Nanobody variants against human ENPP4

Target, ENPP4 (UniProt Q9Y6X5): LPPKLLLVSFDGFRADYLKNYEFPHLQNFIKEGVLVEHVKNVFITKTFPNHYSIVTGLYEESHGIVANSMYDAVTKKHFSDSNDKDPFWWNEAVPIWVTNQLQENRSSAAAMWPGTDVPIHDTISSYFMNYNSSVSFEERLNNITMWLNNSNPPVTFATLYWEEPDASGHKYGPEDKENMSRVLKKIDDLIGDLVQRLKMLGLWENLNVIITSDHGMTQCSQDRLINLDSCIDHSYYTLIDLSPVAAILPKINRTEVYNKLKNCSPHMNVYLKEDIPNRFYYQHNDRIQPIILVADEGWTIVLNESSQKLGDHGYDNSLPSMHPFLAAHGPAFHKGYKHSTINIVDIYPMMCHILGLKPHPNNGTFGHTKCLLVDQWCI

Starting nanobody, numbered sequentially: EVQLVESGGGVVQPGRSLRLSCAASGFTFSRYAMYWVRQAPGKGLEWIGNIYHSDDTYYNPSLKSLVTISRDDSTNTLYLQMNSLRAEDTAIYYCARHVWGYAKSSSFDYWGKGTLVTVSS

Co-folded model of the target and the binder:
Amino acid sequence: LPPKLLLVSFDGFRADYLKNYEFPHLQNFIKEGVLVEHVKNVFITKTFPNHYSIVTGLYEESHGIVANSMYDAVTKKHFSDSNDKDPFWWNEAVPIWVTNQLQENRSSAAAMWPGTDVPIHDTISSYFMNYNSSVSFEERLNNITMWLNNSNPPVTFATLYWEEPDASGHKYGPEDKENMSRVLKKIDDLIGDLVQRLKMLGLWENLNVIITSDHGMTQCSQDRLINLDSCIDHSYYTLIDLSPVAAILPKINRTEVYNKLKNCSPHMNVYLKEDIPNRFYYQHNDRIQPIILVADEGWTIVLNESSQKLGDHGYDNSLPSMHPFLAAHGPAFHKGYKHSTINIVDIYPMMCHILGLKPHPNNGTFGHTKCLLVDQWCI
Amino acid sequence: EVQLVESGGGVVQPGRSLRLSCAASGFTFSRYAMYWVRQAPGKGLEWIGNIYHSDDTYYNPSLKSLVTISRDDSTNTLYLQMNSLRAEDTAIYYCARHVWGYAKSSSFDYWGKGTLVTVSS
Repeated sequence: LPPKLLLVSFDGFRADYLKNYEFPHLQNFIKEGVLVEHVKNVFITKTFPNHYSIVTGLYEESHGIVANSMYDAVTKKHFSDSNDKDPFWWNEAVPIWVTNQLQENRSSAAAMWPGTDVPIHDTISSYFMNYNSSVSFEERLNNITMWLNNSNPPVTFATLYWEEPDASGHKYGPEDKENMSRVLKKIDDLIGDLVQRLKMLGLWENLNVIITSDHGMTQCSQDRLINLDSCIDHSYYTLIDLSPVAAILPKINRTEVYNKLKNCSPHMNVYLKEDIPNRFYYQHNDRIQPIILVADEGWTIVLNESSQKLGDHGYDNSLPSMHPFLAAHGPAFHKGYKHSTINIVDIYPMMCHILGLKPHPNNGTFGHTKCLLVDQWCI
Repeated sequence: EVQLVESGGGVVQPGRSLRLSCAASGFTFSRYAMYWVRQAPGKGLEWIGNIYHSDDTYYNPSLKSLVTISRDDSTNTLYLQMNSLRAEDTAIYYCARHVWGYAKSSSFDYWGKGTLVTVSS
């Protein structure tokens, strides 16, 4: 009886993969639902920050997950993908699964979405998986569908996360058509399996499903390296994050470190924290370091060595290569409707509307997504 | 070229201690966060802990009373001390170099070949 929503992320799914590769199952999903061709994500265009922005509707400076690698100078705490379980990092915002879990006669479920295995504001989804990359998509899907179908109180909000095509995008680069075609075909098959499983279990007609991603991917090259060690002695700073957005904590006078870095490469912008462009909404959090370095698209900041990666993300969020897509199907959504662009923070208030939840203060604009929804008048 | 070589594995009785080493070469070892990861038979990779270039250490909560990670930047060596070993600690133990800024499945760019630890009576 209450509306239900499944939010699915395929990490690193660049928006233009939809135009450049064949997706019979995803195209069927879109044909009977809605498509947003480009989702403008938040800067920096990394995994942890953008997944949290989807579920909080907040810019990174506001939700506090400002990078995949962070350091808090007051508490002396480090954050990384293997050290992400301390609620301290996540507690600057309230994600939608917490709000949903706290409703009377409802629960949340999660299969590997970043942050869902952490008790945030002392609250964790009733059903969740501890993160483990070796768990197959089929097992994640089995758990999510079991929880959606057999839980009391009912699961009304569920998340499902898959690591591809991000992992392969880093390994091969988005321009490797042969390998990326193979990887993306597998992902389309997984989408087909998802839809078929939901139909077989009788969930398909009454479940809203969003398939989206956190960011895209751009091609890297050994010809596009910025050697940080050539510009500055490492004894002058503590490195918190490296590429494509380096986070620099000076050990000496900040202006002196800035001056050593500012002419390091024409393919890198160097910002004092207060000079970070306002359009990034990436300034007002203590976890953002005093100096950041932002490489041009396709350039890699390195420590006097070659790079193993052939694709990367994290660049300026105005770049189309950094943008994911969003597709949705279900009773809340129109059928056969295509929309050009939304901001990734707009997804949160739309999801709250679908679920009948009061959104926390956020940066999203409900009006940007109204045309996707059958219960809204769109002129 | 970047190389990581683990050593110190073998057969050990339950309750005993074992120290593993990881010799690093081909990069500025002192600049990187280094990780210990293990894989038990038929299971996925399990994070044991890591040590940052600042010598700050973090551990899997289920293991933190049993393990200690240290590094010696003068010899480019990473260490894992394991105490009170149990049968479930039987695994291949790997050292790995963390990729700056990656998350989830692509977090490590270089791995050692691993060293097998078997805990059995």

All structures, and every verdict on whether a mutation strengthened, weakened or preserved binding, came from computation rather than measurement.

The first mutant, with the starting nanobody as template, was K104T in CDR3. Lys104 lay against target Phe48, Pro114, Tyr131 and Tyr161, formed a salt bridge with Asp84 and hydrogen-bonded through its backbone to Asp81. The mutant ranked about the same and was not kept. Threonine retained only the Tyr161 contact, but new hydrogen bonds from binder Tyr35 and Asn50 to target Ser82 may have offset the losses.

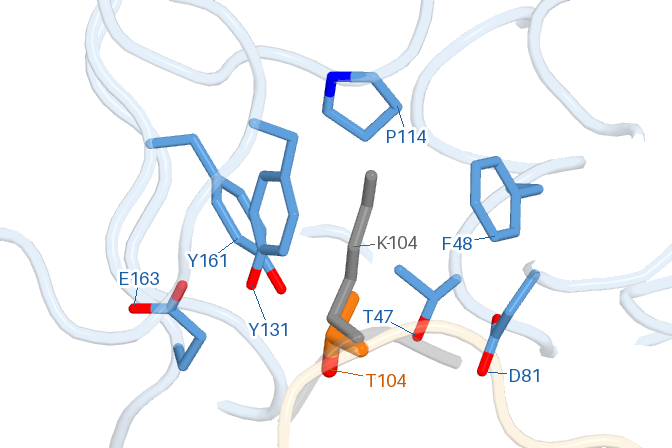
K104T, with the old side chain in gray, the new one in orange and target residues, including Phe48, Tyr131 and Tyr161, in blue. The close-ups each come from a single predicted structure, whose polar contacts are dashed; the text goes by what most predictions agree on, which may be fewer bonds.

K104Q replaced the same lysine, with its aromatic neighbors and its bridge to target Asp84, by a neutral amide. This mutant ranked worse. Glutamine could not be placed reliably, so no contacts explain why it fell short where threonine had not.

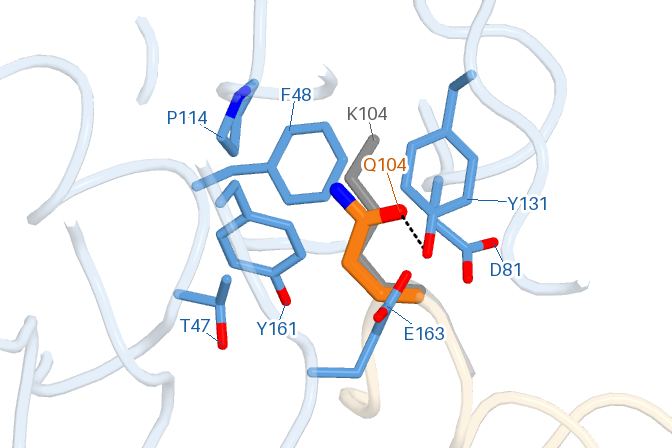
K104Q among target Phe48, Asp81, Tyr131 and Tyr161.

K104R kept the positive charge that Lys104 presented to target Asp84 but spread it over a flat guanidinium group. The mutation was predicted to stabilize the complex, and the mutant became the template. Arg104 held on to target Phe48, Tyr131, Tyr161 and Asp84, adding a salt bridge to Asp81 and a backbone hydrogen bond to Tyr131. A large, planar cation probably suited this pocket of aromatic rings and acids.

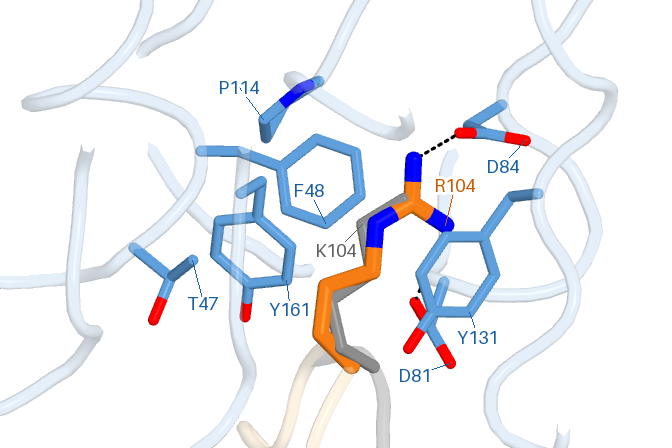
K104R with target Phe48, Asp81, Asp84, Tyr131 and Tyr161.

In CDR1, Y35N shortened a tyrosine that rested against target Ser82 and hydrogen-bonded to it. The mutant ranked better and replaced the template. Asn35 only grazed Ser82, while binder Trp47 regained contact with that serine and the backbone of binder Gly101 bonded to target Asp241. The benefit may have been indirect, with removal of the ring letting other residues settle closer.

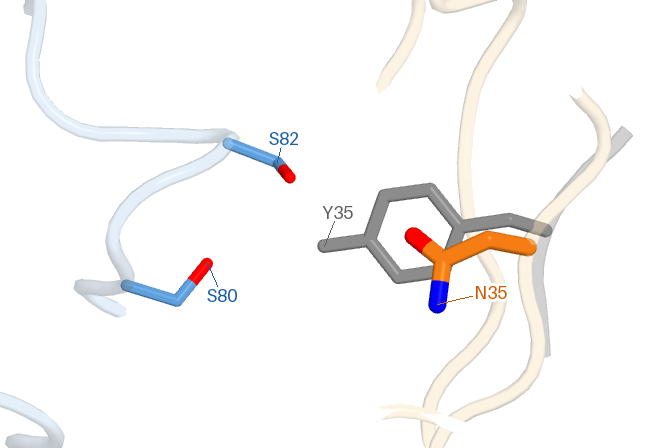
Y35N beside target Ser80 and Ser82.

Y52T exchanged a CDR2 tyrosine that leaned on target His78 and hydrogen-bonded to Ser80. It was predicted to destabilize the complex, so Tyr52 stayed. Threonine made no lasting target contact, and binder Asp56 and Tyr58 also lost hold of His78. The ring apparently supported this whole patch, and contacts gained elsewhere did not compensate.

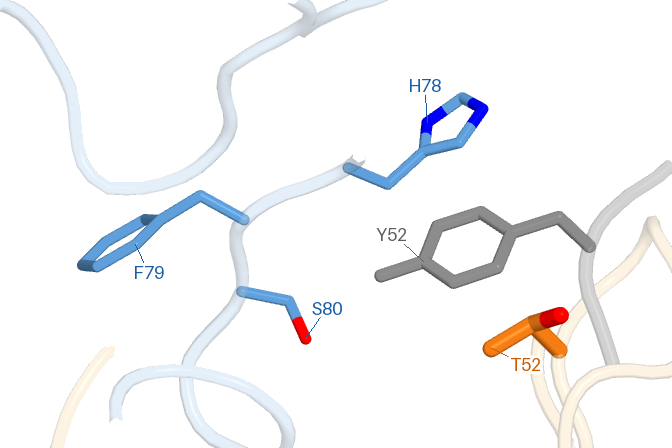
Y52T near target His78, Phe79 and Ser80.

Also in CDR2, S54N altered a serine that only brushed target His78. The ranking was essentially unchanged, and the template stood. Asparagine engaged His78 no more closely, while contacts elsewhere were both gained and lost.

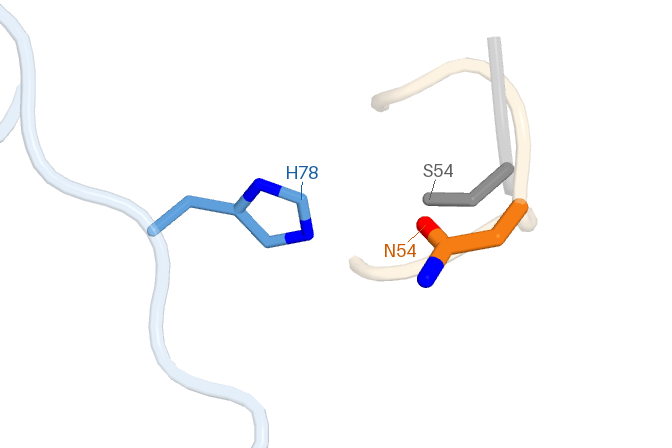
S54N next to target His78.

S54D placed a carboxylate at the same position, where serine had scarcely reached target His78. This mutant ranked better and was carried forward. Asp54 hydrogen-bonded to His78, and binder His53 met target Thr238. Since the similarly sized asparagine had also brought the Thr238 contact without benefit, the likelier cause was a charged hydrogen-bond acceptor for the target histidine.

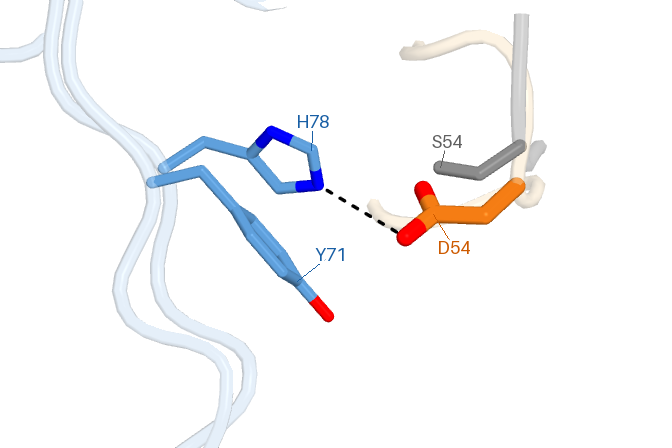
S54D with target Tyr71 and His78.

S105D+S107E made two CDR3 serines acidic. Ser105 had hydrogen-bonded to target Asp166 and touched Ala167, while Ser107 had bonded to target Asp81. The pair ranked level with the template and was set aside. Asp105 still touched Ala167, and Glu107 gained hydrogen bonds to target Ser80 and Ser82, but the new carboxylates sat close to Asp166 and Asp81, respectively. Repulsion may have canceled the added bonding, although neither mutation was tried alone.

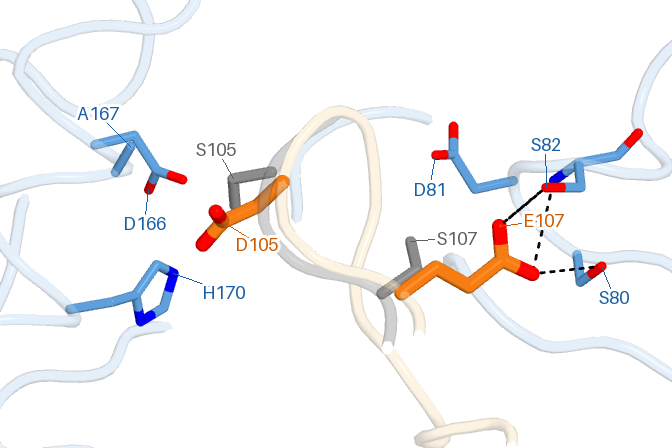
S105D+S107E with target Ser80, Asp81, Ser82, Asp166 and Ala167.

R31F+R104W turned two arginines into aromatics. In CDR1, Arg31 had formed a salt bridge with target Asp229, hydrogen-bonded to Tyr237 and lain along His234 and Leu303; Arg104 had paired with target Asp81 and Asp84 in the aromatic pocket. Predicted stability held steady, and both arginines were retained. The mutant lacked their salt bridges, but Phe31 contacted target His234, Tyr237, Leu239 and Leu303, and Trp104 fitted against target Phe48, Asp81, Pro114, Tyr131 and Tyr161. Broader packing plausibly substituted for charge pairing, though a gain at one site could have hidden a loss at the other.

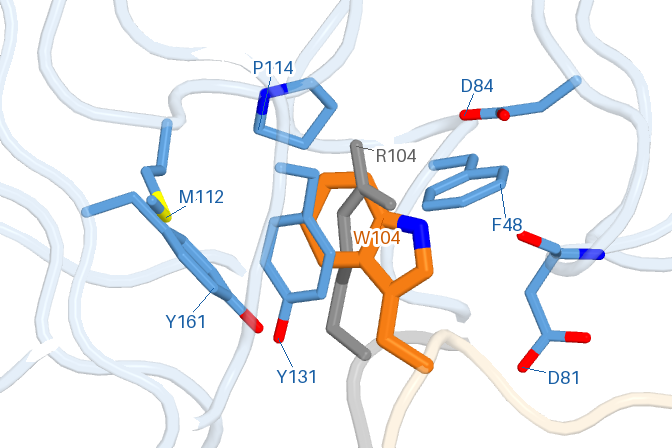
R104W among target Phe48, Asp81, Pro114, Tyr131 and Tyr161.

D56S+S105N changed CDR2 Asp56, which lay against target His78, together with Ser105, the partner of target Asp166 and Ala167. It ranked about even with the template and was not adopted. Ser56 only skimmed target Lys76 and His78, while Asn105 turned to target Glu163 and Ser133, hydrogen-bonding to the latter. Binder Arg104 lost its bridge to target Asp81 as binder His98 gained a hydrogen bond there, suggesting a roughly equal trade.

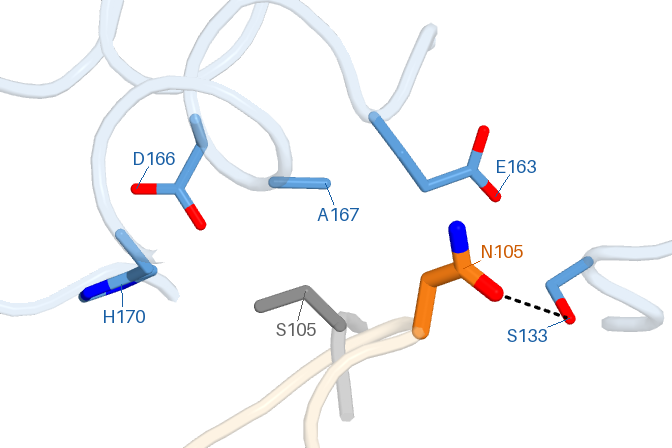
S105N with target Ser133, Glu163, Asp166 and Ala167.

D56S+S105T again replaced the aspartate beside target His78, this time with threonine in place of the serine facing target Asp166 and Ala167. The combination was predicted to stabilize the complex and became the template. Ser56 remained peripheral, Thr105 touched Ala167 without the bond to Asp166, and the binder's Gly101 backbone gained a hydrogen bond to target Ser69. Comparison with the preceding mutant favored threonine over asparagine, perhaps because its branched side chain steadied the loop. The contribution of D56S was not isolated.

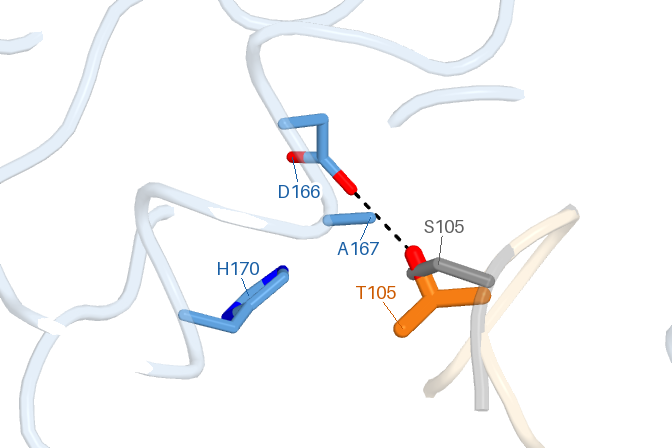
S105T beside target Asp166, Ala167 and His170.

At the end of CDR3, Y110S replaced a tyrosine that made only glancing contact with target Gln308. The mutant ranked worse and was dropped. Ser110 had no persistent target partner, binder Gly101 lost its bond to target Asp241, and binder Arg104 came near the like-charged target Lys85. Its own contacts hardly explain the result, so the tyrosine may have helped shape CDR3.

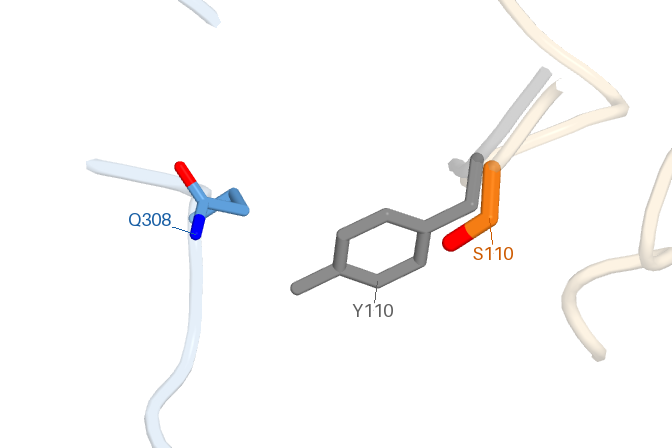
Y110S near target Gln308.

R104V put a short, branched hydrophobic residue in the aromatic pocket, where arginine had bridged to target Asp81 and Asp84. It was predicted to destabilize the complex, leaving the template unchanged. Valine still touched target Phe48, Tyr131 and Tyr161, but probably offered too little surface to repay the lost salt bridges.

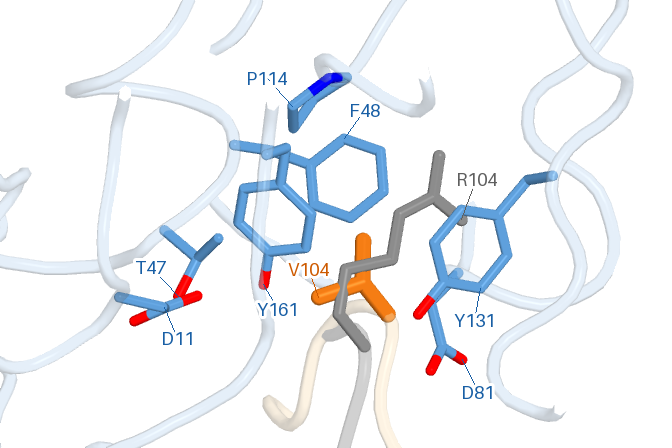
R104V among target Phe48, Asp81, Tyr131 and Tyr161.

R104F substituted a phenyl ring for that same arginine and its links to the two target aspartates. The mutant ranked on a par with the template, and Arg104 stayed. Phe104 kept the three aromatic neighbors and also pressed against target Asp81 and Pro114. Set beside valine, this suggested that a broad, flat side chain could make up for the missing charge.

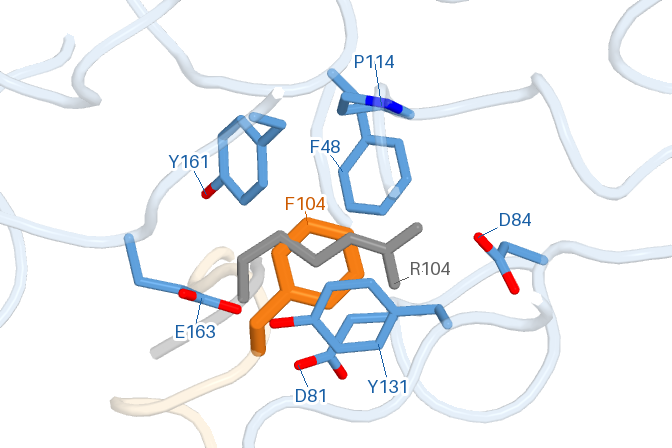
R104F with target Phe48, Asp81, Pro114, Tyr131 and Tyr161.

The best design overall carried Y35N+S54D+D56S+K104R+S105T. It ranked far better than the starting nanobody, and its interface was predicted with confidence.

Final sequence: EVQLVESGGGVVQPGRSLRLSCAASGFTFSRYAMNWVRQAPGKGLEWIGNIYHDDSTYYNPSLKSLVTISRDDSTNTLYLQMNSLRAEDTAIYYCARHVWGYARTSSFDYWGKGTLVTVSS

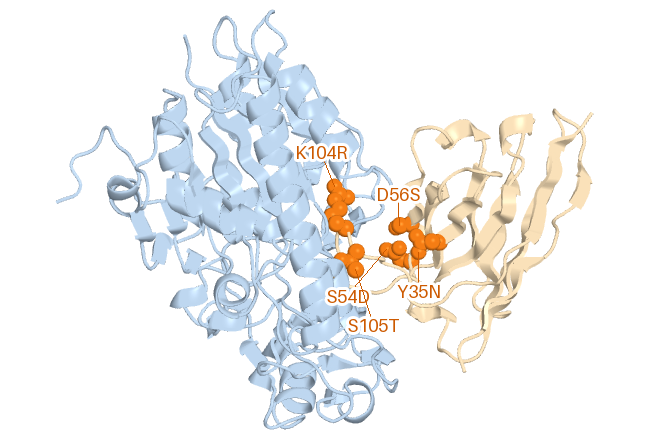
The final complex, with the target in pale blue, the binder in pale orange and side chains that differ from the start as orange spheres.

The predictions favored a binder with a large, flat side chain at position 104, set among target Phe48, Tyr131 and Tyr161. Arginine also paired with target Asp81 and Asp84, and phenylalanine did about as well without charge. Lysine and valine ranked below arginine, while threonine only matched lysine and glutamine fell below it. Nearby, binder Trp100 lay against target Leu239, Asp241, Leu242 and Leu303, and the Gly101 backbone bonded to target Lys46, Asn68, Ser69 and Asp241, although neither position was varied. Binder Arg31 and Arg97 supplied further salt bridges, to target Asp229 and Glu305.

Around target His78, the models favored tyrosine at binder position 52 and aspartate at 54, with Tyr58 alongside. They preferred the smaller asparagine to tyrosine at 35, and favored threonine at 105 in combination with serine at 56. Adding acids at both 105 and 107, next to the target's own aspartates, brought no predicted gain. The changes to avoid were valine or glutamine at 104 and small polar replacements for Tyr52 or Tyr110, even though the latter scarcely reached the target.